Designing a minibinder for putative replication factor A protein 3 from Pulicidae

Target sequence: MTVKKANGAYMRTCNGMVSLTGLVNNVDSSGRYLNIETTDKINVKVVLNEPLSEALHGWVEIVGQPMGKDTINCSQYVIIQAEKDAEEFDVKAYNYLVHLLNNAHDAFLFEP

Starting binder: MYELLKEFKKEFEKQAKESKSAKENLEFVKEFRKEYRKKIKDKKDKRLFNAYLNYAVTFVKRGAGFRGSQ

Modelled complex:
């Protein structure tokens, strides 16, 4: 399954599954919605299939289906080493990588 | 710079086909980064290289079930 790596702006134009990286702002009181700020400073609501039982902090990768404006239905997520790597996460390089991956006919995407 | 990224992609995908161990595949990425990072002179190229290898790291973690419950 091909999953396109995105930031907030690219997610708005995608019709299929994306991989979106962002910094967790909060989890709502129901645990069903995760709010993140993307690498290009867009606030995205992440709709979770199962409520989170624990707080989630730092940088995360969300794999899921974009749904409407700045909303993504989460299929899975991966925690990027938040506490150790938070200051080392290079948002500008990530945005450049997103541009590269989406404008090079998938030449740099990893095959499943 | 793009040639190095293409070389990494080829070698990484070969490694991932030969081993399903997340530990082995993460170690491969770590060793590749260590060996080649010092050979990159341009600062922006180093940042892109690092971002691409981090993409490989998250790719390995996603396949190995480091994901949250959903």
């Amino acid at each position: 399954m091909t999953v396109k790596k995105a930031n907030g702006a690219y997610m708005r134009t995608c019709n299929g599954m994306v991989s979106l990286t962002g910094l967790v702002n909060n989890v709502d009181s129901s645990g069903r919605y995760l709010n993140i700020e993307t690498t290009d400073k867009i606030n995205v609501k992440v709709v979770l299939n199962e409520p989170l039982s624990e707080a989630l902090h730092g940088w995360v990768e969300i794999v899921g289906q974009p749904m409407g404006k700045d909303t993504i239905n989460c299929s899975q997520y991966v925690i990027i080493q938040a506490e150790k790597d938070a200051e080392e996460f290079d948002v500008k390089a990530y945005n450049y990588l997103v541009h590269l991956l989406n404008n090079a006919h998938d030449a740099f995407l990893f095959e499943p | 710079m793009y040639e190095l990224l293409k070389e990494f992609k080829k070698e990484f995908e070969k490694q991932a086909k030969e081993s399903k161990s997340a530990k082995e595949n993460l170690e491969f990425v770590k060793e590749f980064r260590k060996e080649y990072r010092k050979k990159i002179k341009d600062k922006k190229d180093k940042r892109l290289f690092n971002a691409y290898l981090n993409y490989a790291v998250t790719f390995v973690k996603r396949g190995a079930g480091f994901r949250g419950s959903q």

All structures and effects here come from a prediction model, not from measurement, and real binding may differ.

Mutant 1 adds A16R and A51M to the starting binder, our first parent. A16 in helix 1 has no stable target contact, while A51 in helix 3 touches the target's A93. Predicted binding is essentially unchanged, so the parent stays. R16 hydrogen bonds to the backbone of target E111 and P112, and M51 reaches F89, D90, A93, Y94 and L97. Extra contacts evidently need not bring a gain.

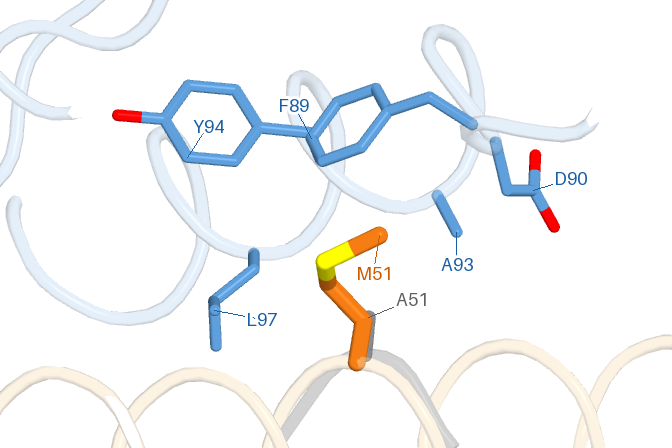
A51M with target F89, D90, A93, Y94 and L97, showing the old side chain in gray, the new in orange and the target in blue. These views use one predicted model apiece and draw its polar contacts as dashes; a bond that most other predictions lack is treated as absent in the text.

Mutant 2 combines F12K, E13Y and R47Y. Binder F12 and E13 lie against target F110, E13 also hydrogen bonds to the E111 backbone, and R47 forms a salt bridge with D90. The predicted effect is strongly negative, and the model cannot place the binder reliably. Losing an aromatic contact and an ion pair could both hurt, but their effects cannot be separated.

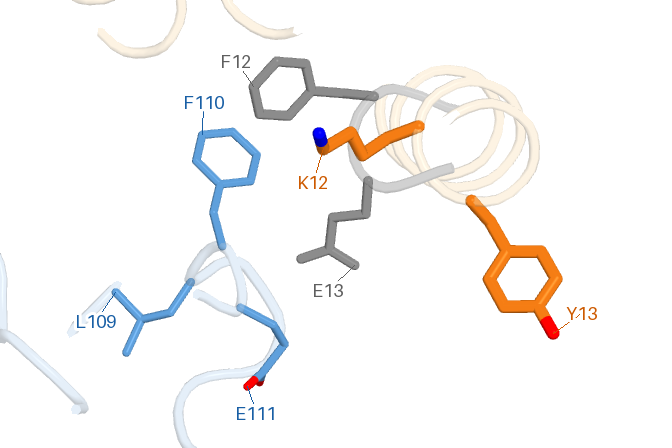
E13Y and F12K near target L109, F110 and E111, with the mutant overlaid on the parent's pose.

Mutant 3 carries T58S in helix 3, plus F66Y and R67Q in the binder's tail. T58 grazes target K5, E61 and I80, F66 grazes Y77, and R67 hydrogen bonds to Q76. This is a better predicted binder and becomes the parent. S58 hydrogen bonds to target E61, while Y66 and Q67 make only light contact. The new bond is a plausible cause, though not isolated here.

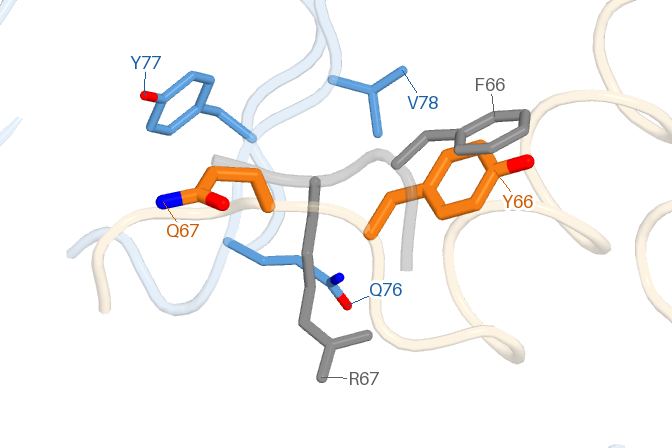
R67Q and F66Y beside target Q76, Y77 and V78.

Mutant 4 pairs F12W with A51R. The parent's F12 rests on target F110, and A51 on A93 and L97. The modelled interface deteriorates badly, leaving no trustworthy pose. Tryptophan may crowd its site, or arginine may put a charge against a nonpolar patch.

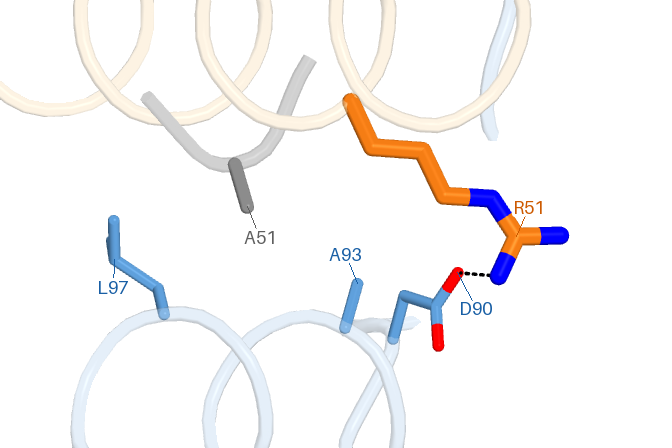
A51R near target D90, A93 and L97.

Mutant 5 introduces L48F and S69N. L48 in helix 3 contacts Y96 and L97 on the target's helix, while S69 in the tail has no regular partner. The predicted effect is positive, making this the new parent. F48 extends to target L100, probably covering the hydrophobic surface more fully, and N69 brushes E54 and I79. Elsewhere, S58 gains a hydrogen bond to target K5, and the tail gains bonds to the Y77 and I79 backbone. Either substitution could be responsible.

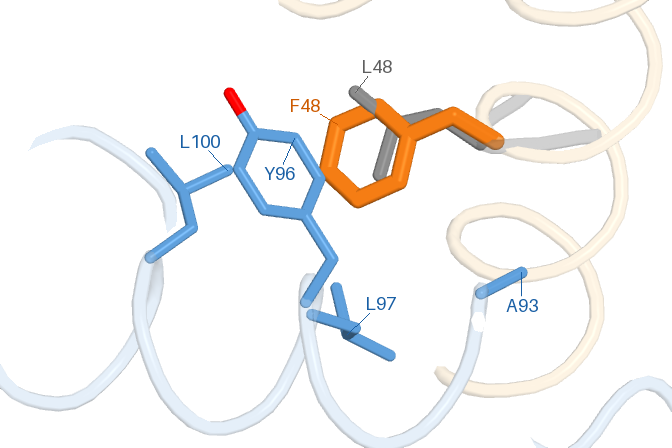
L48F against target A93, Y96, L97 and L100.

Mutant 6 has Y55M and G68F. Y55 in helix 3 contacts target K5, L101 and F110 and hydrogen bonds to the F110 backbone, while G68 pairs with the backbone of Y77 and I79. The result is a much poorer predicted binder. M55 keeps the packing but cannot make the hydroxyl's bond, and F68 loses the link to I79. The tail may need glycine's flexibility to lie along that strand.

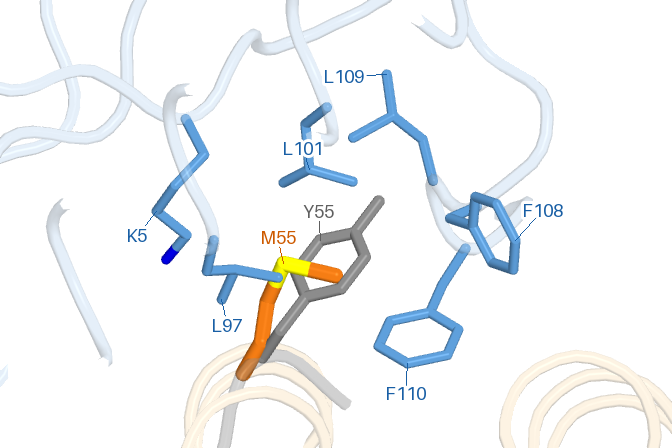
Y55M among target K5, L97, L101 and F110.

Mutant 7 is the reversion S58T, at the serine that hydrogen bonds to target K5 and E61. The modelled interface deteriorates sharply. T58 only skims those residues, and the binder's tail loses backbone bonds to Q76, Y77 and I79. Threonine also has a hydroxyl, so its extra methyl probably obstructs the fit. This supports a role for serine in mutant 3.

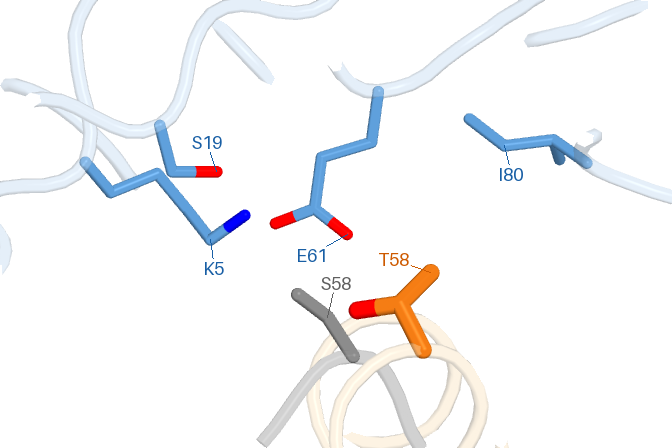
S58T beside target K5, S19, E61 and I80.

Mutant 8 makes one substitution, L5Q, where helix 1 leans on target F108. The predicted effect is large and negative. Q5 still touches F108 and adds a hydrogen bond to the A107 backbone, but binder K6 loses F108 and S58 loses target K5. A polar amide seems a poor replacement for leucine beside this ring.

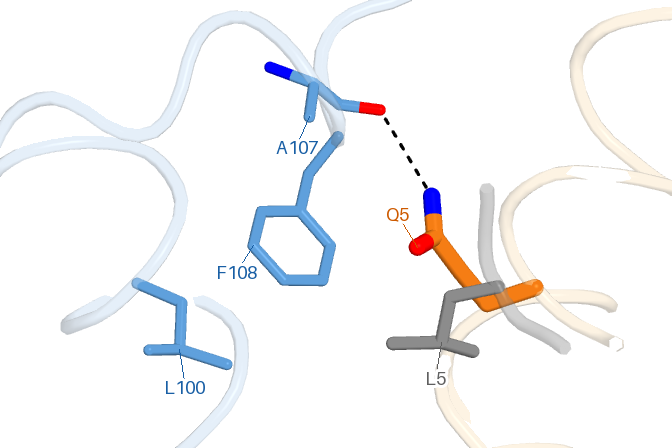
L5Q near target L100, A107 and F108.

Mutant 9 brings together F8D, K9R and Y66N. Binder F8 touches target F110, K9 lies across A107, F108 and F110, and Y66 makes a backbone hydrogen bond with Q76. It is a far poorer predicted binder, with no dependable placement. Aspartate in a hydrophobic cluster is the natural suspect, but the other two may contribute.

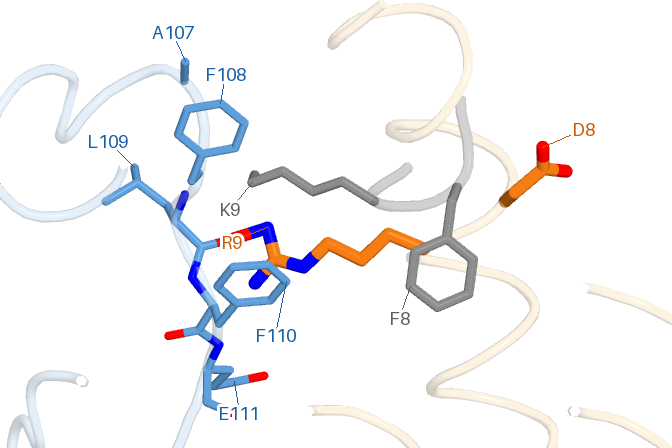
K9R and F8D near target A107, F108 and F110.

Mutant 10 contains F48E and N69Y. The parent's F48 covers target Y96, L97 and L100, while N69 lightly meets E54 and I79. The modelled interface deteriorates severely. E48 retains only Y96, and Y69 brushes S75 and Q76. A carboxylate probably suits the hydrophobic helix face badly, although the tail substitution clouds the attribution.

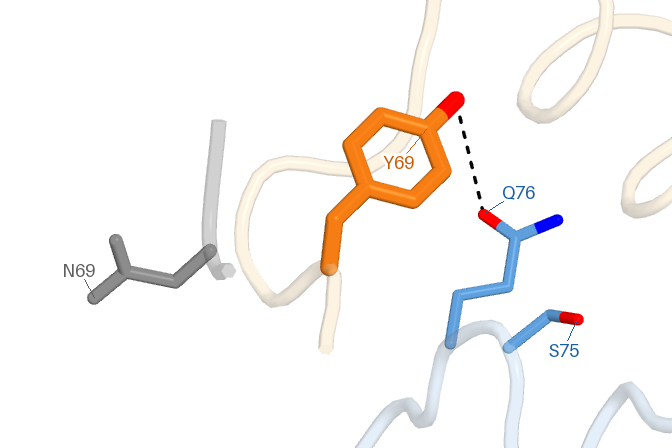
N69Y near target S75 and Q76, with the parent overlaid on the new pose.

Mutant 11 couples F48N with Y55F, changing the ring on target Y96, L97 and L100 and the tyrosine bonded to the F110 backbone. The predicted effect is heavily negative. N48 keeps only Y96, F55 still packs but lacks the hydrogen bond, and S58 loses both its bonds. This echoes mutants 6 and 10, suggesting that both the ring at 48 and the hydroxyl at 55 matter, though neither is tested alone.

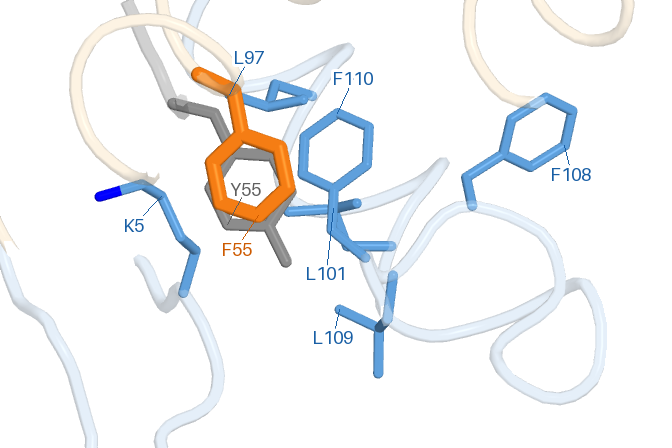
Y55F among target K5, L97, L101 and F110.

Mutant 12 is R62I, in helix 3, where the arginine rests on target V3 and V63. The modelled interface improves, and this becomes the parent. I62 keeps the V63 contact and makes a backbone hydrogen bond with Q76. A compact hydrophobic side chain likely suits the valine better than a long, charged one.

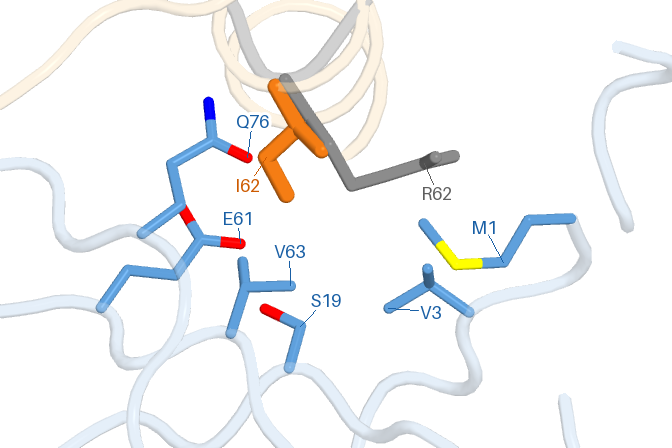
R62I near target V3, E61, V63 and Q76.

Mutant 13 consists of Y2F, K17R and K30R. Binder Y2 hydrogen bonds to target Y96 and touches F108, while neither lysine has a lasting target contact. Predicted binding stays about level, and the parent is retained. F2 contacts L100 and F108, and both arginines remain unengaged. The hydroxyl appears dispensable, perhaps because packing compensates.

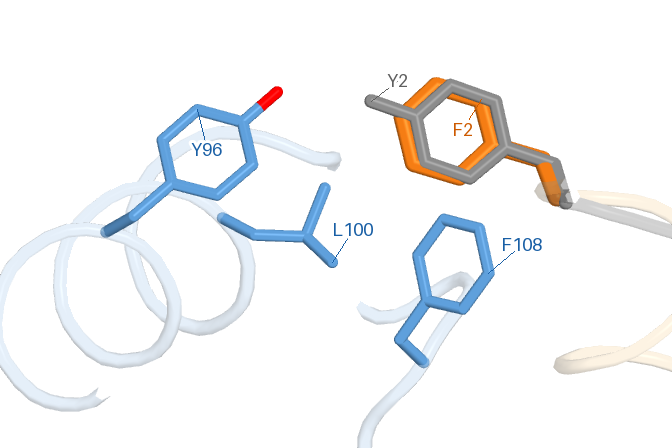
Y2F beside target Y96, L100 and F108.

Mutant 14 joins A51M with A56G in helix 3, where the alanines touch target A93 and F110 respectively. Predicted binding is far poorer, and the pose becomes uncertain. Since an earlier parent tolerates M51 in mutant 1, suspicion falls on glycine, which removes a methyl from beside F110 and tends to destabilize helices.

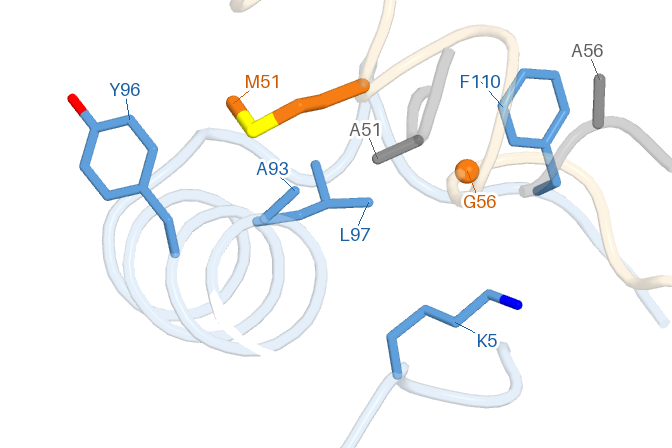
A51M and A56G with target A93, L97 and F110.

Mutant 15 changes V57, a helix 3 residue with no consistent target contact, through V57L. The predicted effect is negative. L57 also stays clear of the target, but binder F59 loses P112, I62 loses Q76, and Q67 shifts its bond from Y77 to I79. Direct contacts do not explain this, and altered packing within the binder is only a guess.

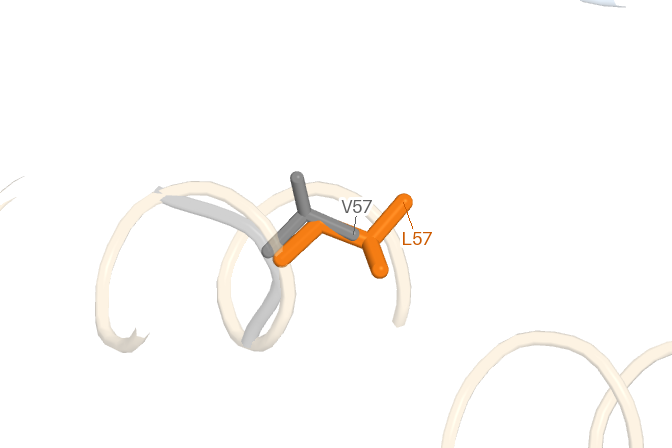
V57L, with no target residue near enough to draw.

Mutant 16 has K9L and F12W. Binder K9 spans target A107, F108 and F110, and F12 sits on F110. This is a poorer predicted binder. L9 makes only glancing contact, W12 keeps F110, and neighbouring E13 loses F110 and its bond to E111. Lysine's longer chain may cover this loop better, or tryptophan may displace E13. The pose survives with W12, hinting that A51R contributes to the collapse in mutant 4.

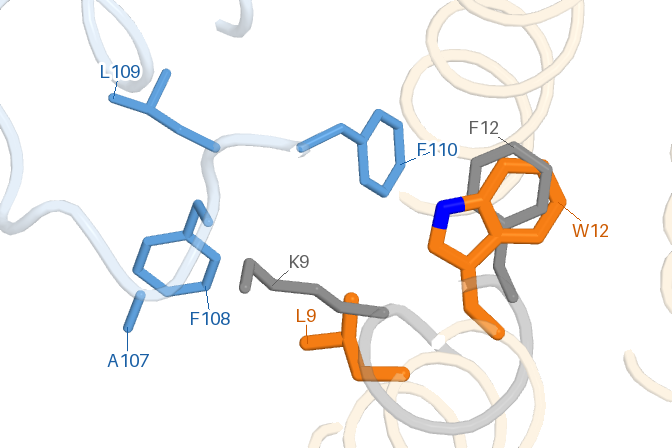
K9L and F12W beside target A107, F108 and F110.

The best design overall is mutant 12, carrying L48F, T58S, R62I, F66Y, R67Q and S69N. It is a much better predicted binder than the start, with a confidently modelled interface.

Final binder: MYELLKEFKKEFEKQAKESKSAKENLEFVKEFRKEYRKKIKDKKDKRFFNAYLNYAVSFVKIGAGYQGNQ

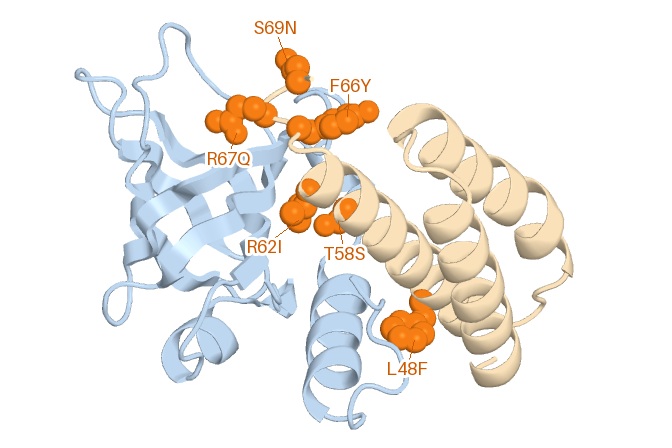
The final complex, with the target in pale blue, the binder in pale orange and side chains that differ from the start as orange spheres.

The predictions favor a binder that surrounds the target's F108 and F110 with nonpolar surface, supplied here by L5, F8, F12, Y52, A56, F59 and the chain of K9. On the target's helix they favor a large hydrophobic residue at binder position 48, with tyrosine at 55 also reaching the F110 backbone. On its strands they favor serine at 58 for target K5 and E61, isoleucine at 62 against V63, and a tail with G68 pairing along Y77 and I79.

The clearest things to avoid, each tested alone, are glutamine at binder position 5, threonine at 58 and leucine at 57. Combined substitutions also argue, less firmly, against polar or charged residues at 8, 12 and 48, arginine at 51, losing the hydroxyl at 55, glycine at 56 and bulk at 68.